# A minibinder against glutamine--fructose-6-phosphate aminotransferase

Target enzyme: MCGIVGLHLRNPDLHPQLGELVTGMLCEMGDRGSDSAGVAVYGDPTWSPPGHGCVSLLEVDASPDEVAETLGVSVTQLDETYLLTAQTSSEDILAAAKSAYPDALVAGFGADLAVLKGVGHPRVLTERWGLAKAQGWQGVGHTRMATESAVTPAGCHPYAVGPEQCMVHNGSFANHATIRRELRAAGVSFDSDNDTEVGARFIADQLANGRDVEGALKDLCAVFDGFYTLLVSNRDSFAVVRDAIACKPAVIAETDDWVAMGSEYRALAGLPGVETAKIWEPEPEVVYAWRR

Starting binder: SRVVERVRRYLERVADRQGRDSRWRQTEEGNVFTFEGPVDDYDFDDDEDTEVVVDEEEGVANIFTIEVYDDEDDDEDDKYLRITIEEAPLPR

Modelled complex:
């Protein structure tokens, strides 16, 4: 089993509480996924400073000071995650980082995006990251329980392959091999055999070609087979969809101040004003999208 | 139920994409519905997955079990998908 949480803040007065709220949500999903967790935060002024690109890396075989000197970037270390920032594009930082540290795992990149991943219980990881102190306007998180494969940071969501973009995924894209071949024929490159990467690359390709997040998800639903619940975000957008069968749980809650999504209601139960929220389960193949 | 109908429509779409007739075995034993058949290019992270879907409008809960397996006793290398749905009434 796995757990999805997502929070999209409409009221800027809540921005200082983003990390605290997302921490509570993610920790409530600990029994759906106790082996690893990941989280994406949009808009923290320390983690992804304004006017800077940000690249999130794992498994860097060098100290923060060495990385900073080698790449000419600032490095913030949160548990095992390095956040690399500089006054240039995240794409420039990413290219330099991949050249200098080809064995490092890229967790995400963007101007306003920081992505943290780790092996362990969400309660332990969120404490080590200091997540509760983070600010911003949007957070997306995922918890994972290992079944047969090893628990690694590479298997954690969110999956982020384009700038400012995140996808969290419960379930499986059953025809991913066919779609991978089609994307490769269209010039898309892949770093892994993971089915989640295929979905993320499909979305990234759609966004790069001018689709908005809602449109990209509608296209995904028409093309992919499987059993899935998705939460996709970029800097401004937050969107949810489930497959035709909709057997992977999802609950959405909306107030004037925020929109939230979780695999189970208990992830949402601690949010401010939730007693006044409109609460529903997304319908199969219907895309629900919100913008800033 | 609406959930069982969604599974049937999904399987028809899969069969169309794979160029196969609907050769899925379908059985109904009381409140348990089972769908099983070969699949092309399916690769699931988990060999078995279980979820519960509540339909308050129909007053039922559907317990899904989704399994992907190889028939290692056959030398065909085909993968098989089995979807089992157990319908139970919600408490009233």
């Amino acid at each position: 089993m796995c757990g999805i949480v997502g929070l999209h803040l409409r009221n800027p007065d809540l921005h200082p509480q983003l990390g605290e709220l997302v921490t509570g949500m993610l920790c409530e999903m600990g029994d759906r996924g106790s082996d690893s967790a990941g989280v994406a935060v949009y808009g923290d002024p320390t983690w992804s400073p304004p006017g800077h690109g940000c690249v999130s890396l794992l498994e860097v075989d060098a100290s923060p000071d060495e990385v900073a000197e080698t790449l000419g970037v600032s490095v913030t270390q949160l548990d095992e995650t390095y956040l690399l920032t500089a006054q240039t594009s995240s794409e420039d930082i990413l290219a330099a980082a991949k050249s200098a540290y080809p064995d490092a795992l890229v967790a995400g990149f963007g101007a306003d995006l920081a992505v943290l991943k780790g092996v362990g219980h969400p309660r332990v990881l969120t404490e080590r990251w200091g997540l509760a102190k983070a600010q911003g306007w949007q957070g997306v998180g995922h918890t994972r329980m290992a079944t047969e494969s090893a628990v690694t940071p590479a298997g954690c969501h969110p999956y982020a392959v384009g700038p400012e973009q995140c996808m969290v995924h419960n379930g499986s894209f059953a025809n991913h091999a066919t779609i991978r071949r089609e994307l490769r024929a269209a010039g898309v490159s892949f770093d892994s055999d993971n089915d989640t990467e295929v979905g993320a690359r499909f979305i990234a390709d759609q966004l790069a070609n001018g689709r908005d997040v809602e449109g990209a998800l509608k296209d995904l639903c028409a093309v992919f087979d499987g059993f899935y619940t998705l939460l996709v975000s970029n800097r401004d957008s937050f969107a949810v969809v489930r497959d035709a069968i909709a057997c992977k749980p999802a609950v959405i809650a909306e107030t004037d101040d925020w929109v939230a999504m979780g695999s189970e209601y208990r992830a949402l139960a601690g949010l401010p004003g939730v007693e006044t929220a409109k609460i529903w389960e997304p319908e199969p193949e219907v895309v629900y999208a919100w913008r800033r | 139920s609406r959930v069982v109908e969604r599974v049937r429509r999904y399987l028809e779409r899969v069969a169309d994409r794979q160029g196969r007739d609907s050769r899925w075995r379908q059985t109904e034993e009381g409140n348990v519905f089972t769908f099983e058949g070969p699949v092309d290019d399916y690769d699931f992270d988990d060999d078995e997955d279980t979820e519960v879907v509540v339909d308050e409008e129909e007053g039922v809960a559907n317990i899904f079990t989704i399994e992907v397996y190889d028939d290692e006793d056959d030398d065909e290398d085909d993968k098989y998908l089995r979807i089992t749905i157990e319908e139970a009434p919600l408490p009233r």

The site combines nonpolar target residues Phe227, Ile245 and Cys247 with a polar stretch from Ser172 to Thr178 and the charges of Asp195, Asp225, Lys248 and Glu285. The binder meets it with its first helix, a loop and several strands. Residues numbered up to 92 are the binder's unless stated otherwise, and higher numbers are the target's.

All structures and rankings here come from computation, with no experimental measurement behind them. Each trial applies swaps to the reference, the best design so far.

## Strands and helix beside Ile245

Trial 1 makes Val53Met and Ile85Val. Strand residue Val53 rests on target Cys247, while Ile85 has no steady contact. The variant ranks far higher and becomes the reference. Met53 reaches Ile245 as well as Cys247, so its longer nonpolar chain plausibly covers the patch better, although neither swap is tested alone.

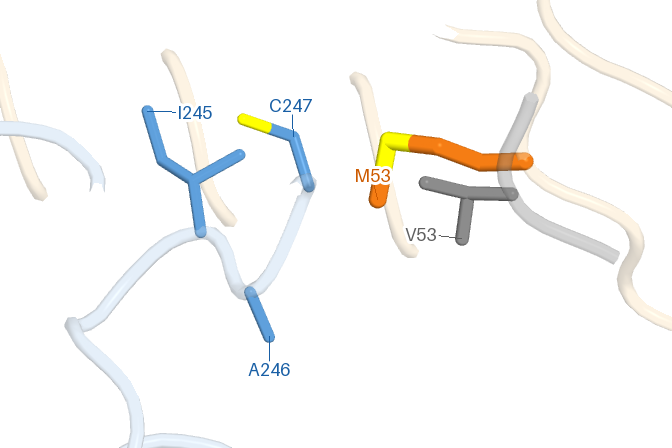
Val53Met beside Ile245 and Cys247, with the old side chain gray, the new one orange and target residues blue. In every panel, a dashed line is a polar contact in that particular model; the text counts only contacts that most of the models share.

Trial 2 combines Tyr10Met, Glu51Asp and Ile83Arg. Helix residue Tyr10 hydrogen-bonds to the Gly226 backbone and lies against Phe227 and Ile245. Glu51 touches Cys247 and pairs with Lys248, and Ile83 grazes Phe227. The result ranks far lower, with no reliable placement on the target. Losing the ring, shortening the acid or putting charge near Phe227 could each contribute.

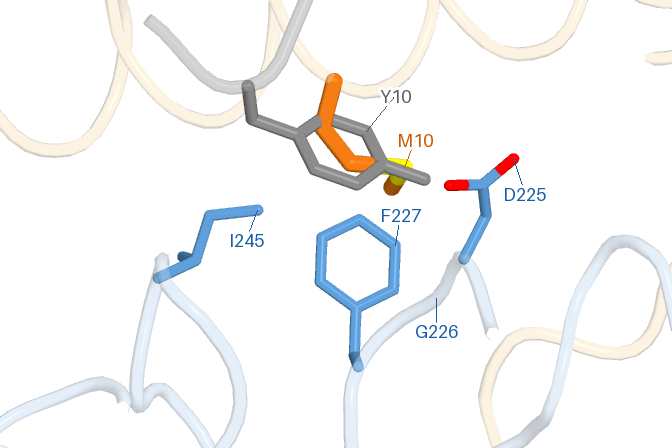
Tyr10Met near target Gly226, Phe227 and Ile245.

## The loop and its polar surroundings

Trial 3 introduces Arg6Trp, Asp41Arg and Phe44Tyr. Arg6, on the helix, bonds to the Ile245 backbone and touches Pro284. In the loop, Asp41 engages Thr178 and Arg181, and Phe44 covers Ser172, Ala174 and Phe227. This design ranks far lower and finds no dependable pose. Arg41 would face a like charge in Arg181, one of several possible causes.

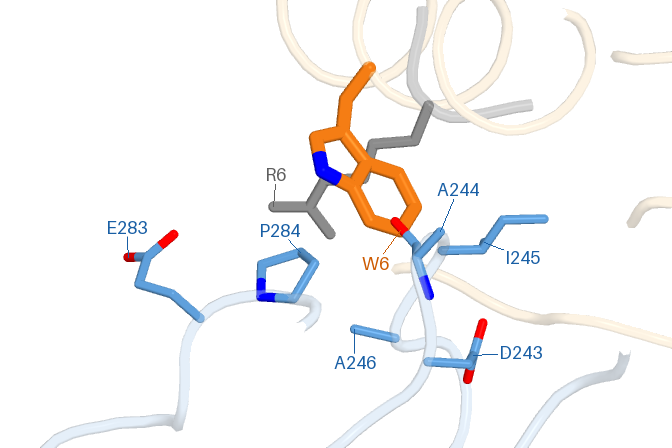
Arg6Trp laid onto the earlier pose, near target Ile245 and Pro284.

Trial 4 makes Asp43Gln, Phe44Thr and Glu51Asp. Asp43 hydrogen-bonds with Ala174 and His176, Phe44 meets Phe227, and Glu51 pairs with Lys248. The combination ranks far lower. Gln43 keeps His176 but loses the backbone bonds, Thr44 only bonds to Ser172, and Asp51 trades Lys248 for target Arg32. Uncovering Phe227 is a likely cost.

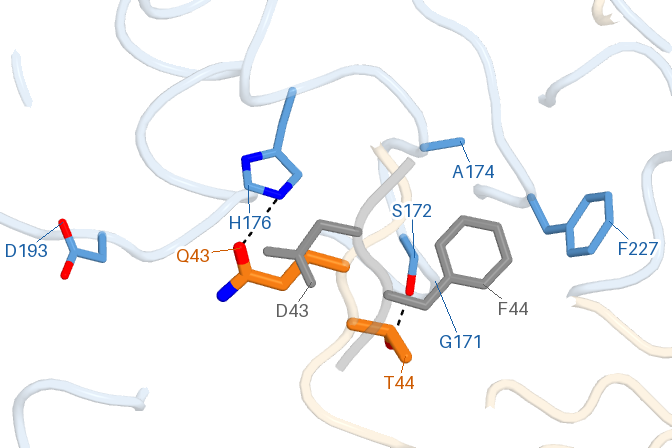
Asp43Gln and Phe44Thr near target Ser172, Ala174, His176 and Phe227.

In trial 5, Asp45Lys and Asp46Gln replace acids lying close to the like charges of Asp195 and Glu148. The pair ranks far lower. Lys45 bonds to the Gly171 backbone, Gln46 brushes Glu148, and Asp43 stops resting on His176. Relieving repulsion ought to help, so these contacts leave the drop unexplained.

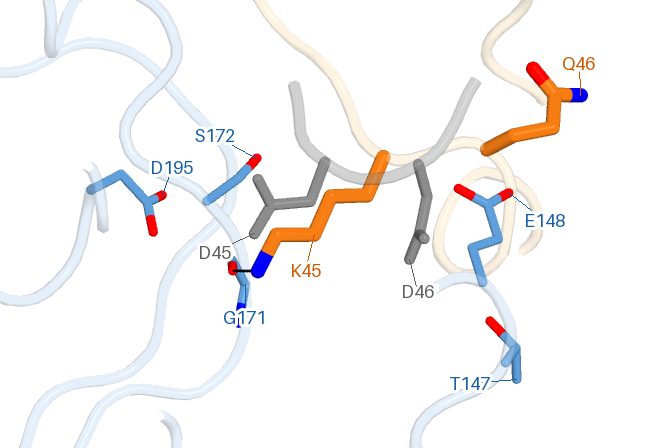
Asp45Lys and Asp46Gln near target Glu148, Gly171 and Asp195.

## Around Phe227 and Asp225

Trial 6 brings Arg13Gln, Phe44Leu and Asp49Phe. Arg13 and Asp49 form salt bridges with Glu285 and Lys248 respectively, and Phe44 contacts Ser172, Ala174 and Phe227. The variant ranks higher, and all three swaps enter the reference. Gln13 hydrogen-bonds to Glu285, which Arg9 now bridges. Leu44 retains Ala174 and Phe227, and Phe49 also settles on Phe227, suggesting a benefit from burying that ring.

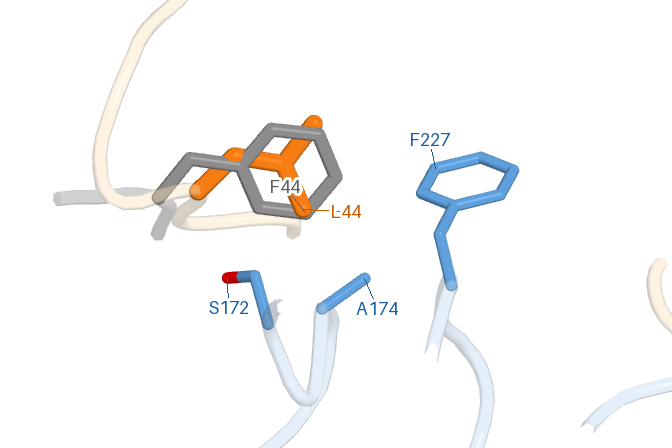
Phe44Leu beside target Ser172, Ala174 and Phe227.

Trial 7 tests Arg6Glu, Tyr10Arg and Asp41Glu. The original residues bond to the Ile245 backbone, the Gly226 backbone and Thr178 respectively, with Tyr10 also covering Phe227. A far lower rank follows. Arg10 keeps the Gly226 bond and pairs with Asp225 and Asp243, while Glu41 pairs with Arg181. These bridges apparently cannot offset the lost Phe227 packing, Arg6's backbone bond and the helix's links to Glu285.

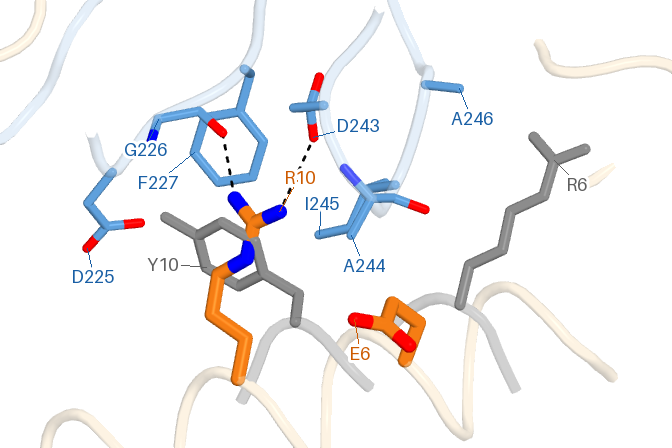
Tyr10Arg and Arg6Glu near target Asp225, Phe227, Asp243 and Ile245.

Trial 8 makes Arg17Leu, Met53Arg and Phe64Arg. Arg17 bridges to Asp225 and bonds to the backbone of Cys221 and Ala222, while Met53 and Phe64 cover Ile245 and Cys247. The design ranks far lower, and its position on the target is uncertain. The swaps probably mismatch both surfaces, placing charges on a nonpolar patch and leucine among polar partners.

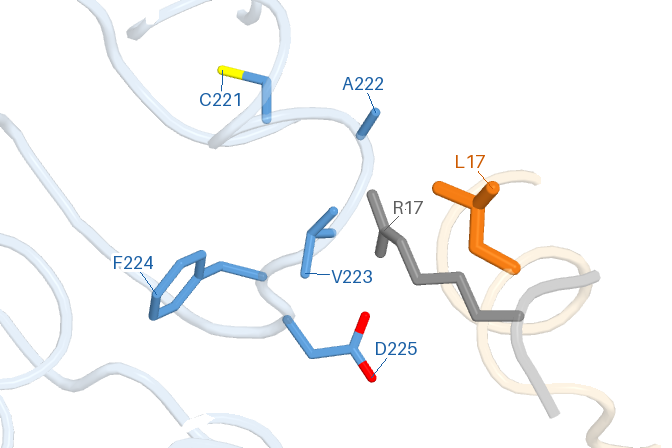
Arg17Leu laid onto the earlier pose, near target Cys221, Ala222 and Asp225.

Trial 9 pairs Tyr10Leu with Gln13Asn. Tyr10 spans Gly226, Phe227, Ala244 and Ile245, and Gln13 bonds to Glu285. This variant ranks far lower, without a trustworthy pose. Leucine lacks tyrosine's hydroxyl and flat ring, and asparagine may be too short to reach Glu285.

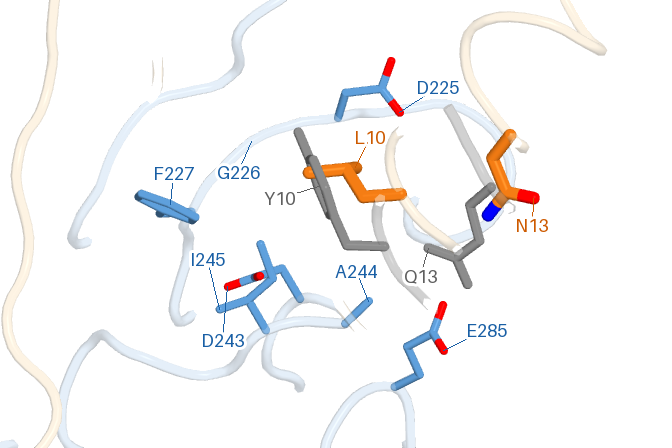
Tyr10Leu and Gln13Asn near target Gly226, Phe227, Ile245 and Glu285.

## The Ser172 side and the helix face

Trial 10 combines Gln13Arg, Asp45Glu and Tyr80Lys. Gln13 bonds to Glu285, Asp45 bonds through its backbone to Ser172 near Asp195, and Tyr80 makes no lasting contact. The ranking is about level, so the reference stays. Arg13 forms a salt bridge with Glu285, Glu45 reproduces the aspartate's interactions, and Lys80 stays off the target, consistent with little net change.

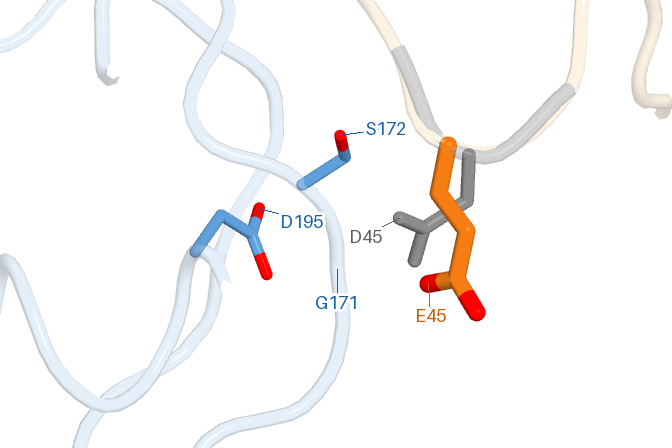
Asp45Glu near target Gly171, Ser172 and Asp195.

Trial 11 makes Gln13Ser, Tyr42Asn and Leu44Asp. Gln13 reaches Glu285, Tyr42 rests on Ala174 and bonds to Asp225, and Leu44 touches Ala174 and Phe227. The variant ranks lower. Its pose shifts, Ser13 loses Glu285, and Asn42 only skims the stretch from Ser172 to His176. Asp44 leaves Phe227 and approaches Asp195, likely exchanging nonpolar contact for repulsion.

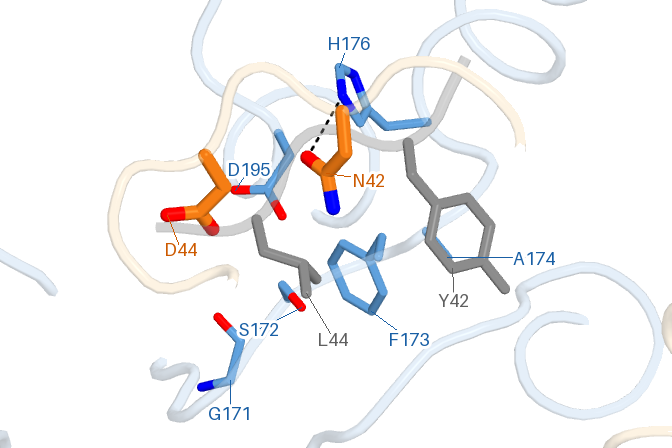
Tyr42Asn and Leu44Asp near target Ser172, Ala174 and Asp195, with the old binder laid onto the new pose.

In trial 12, Tyr10His and Tyr42Leu replace the tyrosines that hydrogen-bond to Gly226 and Asp225. Together they rank far lower. His10 keeps Ala244 and Ile245 but misses Gly226 and Phe227, and Leu42 keeps only Ala174. The helix also releases Glu285, suggesting that the shorter side chains seat the binder less well.

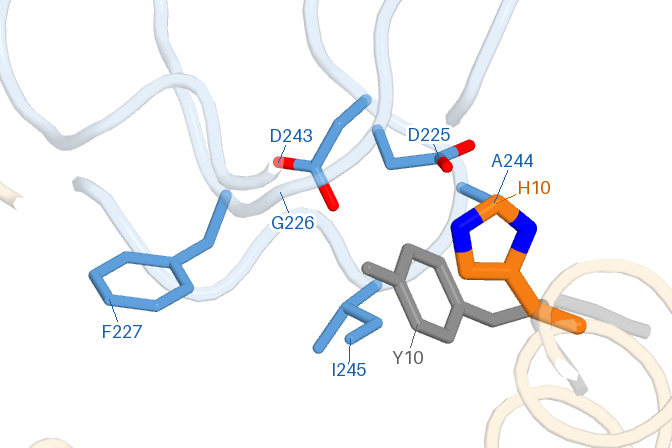
Tyr10His near target Gly226, Phe227, Ala244 and Ile245.

Trial 13 introduces Arg6Phe, Tyr42His and Phe49Glu. Arg6 bonds to the Ile245 backbone, Tyr42 contacts Ala174 and Asp225, and Phe49 lies on Phe227. The outcome ranks far lower, with no convincing complex. Phenylalanine cannot donate arginine's hydrogen bond, and glutamate offers Phe227 little cover, but the effects cannot be separated.

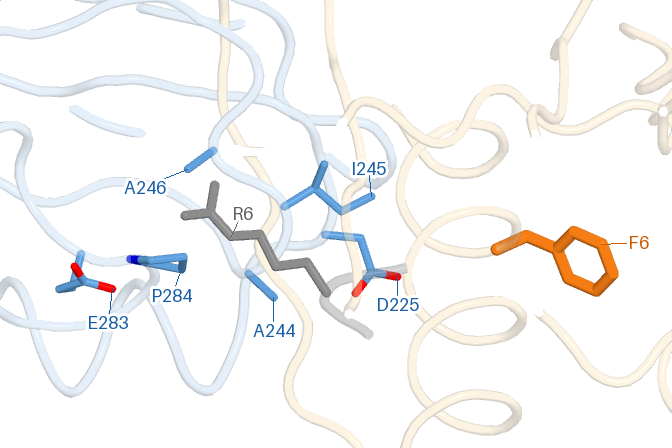
Arg6Phe laid onto the earlier pose, near target Ile245 and Pro284.

## The helix near Glu285 and neighbouring contacts

Trial 14 makes Arg9Tyr and Gln13Ala, at positions that hold Glu285 by a salt bridge and a hydrogen bond. The design ranks far lower. Neither replacement touches the target steadily, and the bonds from Arg17 to Cys221 and from the Asp43 backbone to His176 disappear. Glu285 appears to need a polar partner on this helix.

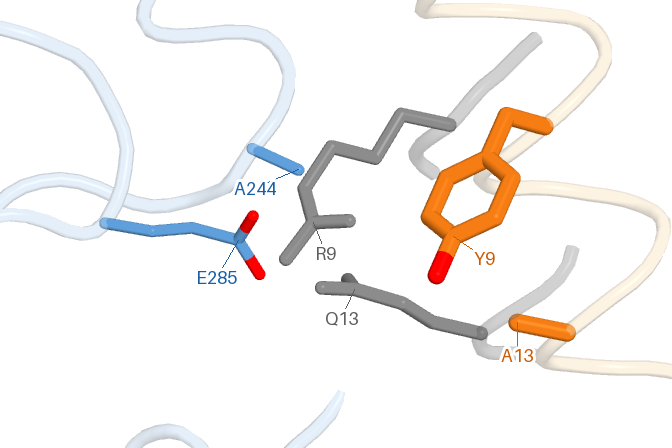
Arg9Tyr and Gln13Ala near target Ala244 and Glu285.

Trial 15 tests Arg6Phe, Tyr42Lys and Asp43Asn. Arg6 contacts Ile245 and Pro284, Tyr42 contacts Ala174 and Asp225, and Asp43 bonds with Ala174 and His176. These swaps rank far lower and yield no reliable pose. Arg6Phe is shared with trial 13, but both trials also remove Tyr42, so the cause remains ambiguous.

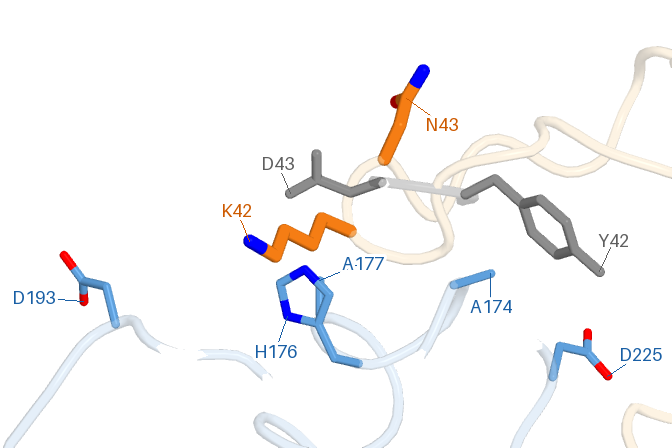
Asp43Asn and Tyr42Lys laid onto the earlier pose, near target Ala174, His176 and Asp225.

Trial 16 combines Leu11Met, Gln13Arg and Phe64Leu. Leu11 has no steady contact, Gln13 bonds to Glu285, and Phe64 touches Phe227, Ile245 and Cys247. The variant ranks higher and becomes the reference. Arg13 bridges to Glu285, Met11 stays off the target, and Leu64 keeps only Cys247, while Ile83 now rests on Phe227. Gln13Arg brought no net gain in trial 10, so repacking around positions 11 and 64 may contribute, though the contacts do not settle this.

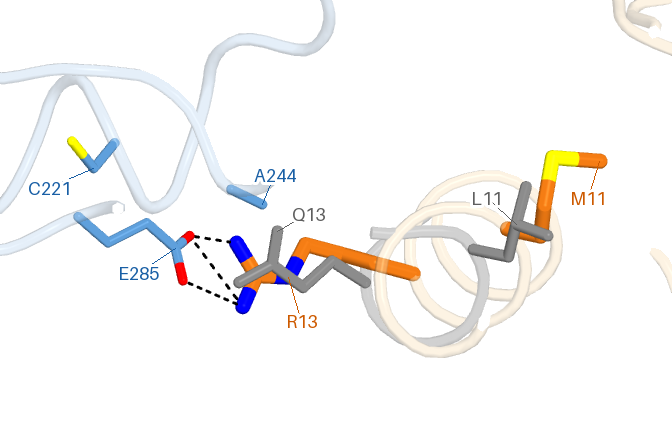
Gln13Arg and Leu11Met near target Cys221, Ala244 and Glu285.

## The interface as a whole

The best design comes from trial 16 and ranks far higher than the start, with a confidently predicted interface. It carries Leu11Met, Phe44Leu, Asp49Phe, Val53Met, Phe64Leu and Ile85Val, while position 13 is again arginine.

Final binder: SRVVERVRRYMERVADRQGRDSRWRQTEEGNVFTFEGPVDDYDLDDDEFTEVMVDEEEGVANILTIEVYDDEDDDEDDKYLRITVEEAPLPR

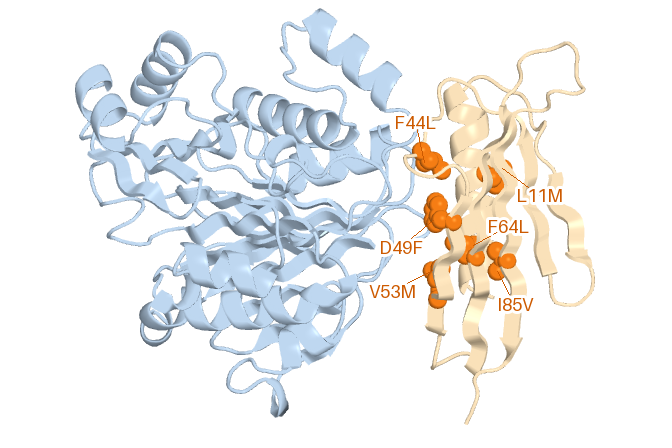
The final complex, with the target pale blue, the binder pale orange and side chains that differ from the start as orange spheres.

The predictions favor nonpolar cover over the centre of this site: Leu44, Phe49, Ile66 and Ile83 on target Phe227, Met53 on Ile245 and Cys247, and Leu64 on Cys247. Tyrosine suits position 10, where it combines packing with a bond to the Gly226 backbone.

Around that centre, they favor long polar side chains: Arg6 at the Ile245 backbone, arginine or glutamine at position 13 for Glu285, Arg17 for Asp225, and Glu51 for Lys248. The loop retains Asp41 at Thr178, with Tyr42 and Asp43 at Ala174.

Because swaps always come in groups, the warnings apply to combinations. The predictions disfavor designs that replace Arg6, Tyr10 or Tyr42, put a short side chain at position 13, make position 44 polar, or charge the residues covering Phe227 and Cys247. Extra salt bridges, or the removal of like charges at positions 45 and 46, do not ensure stronger predicted binding.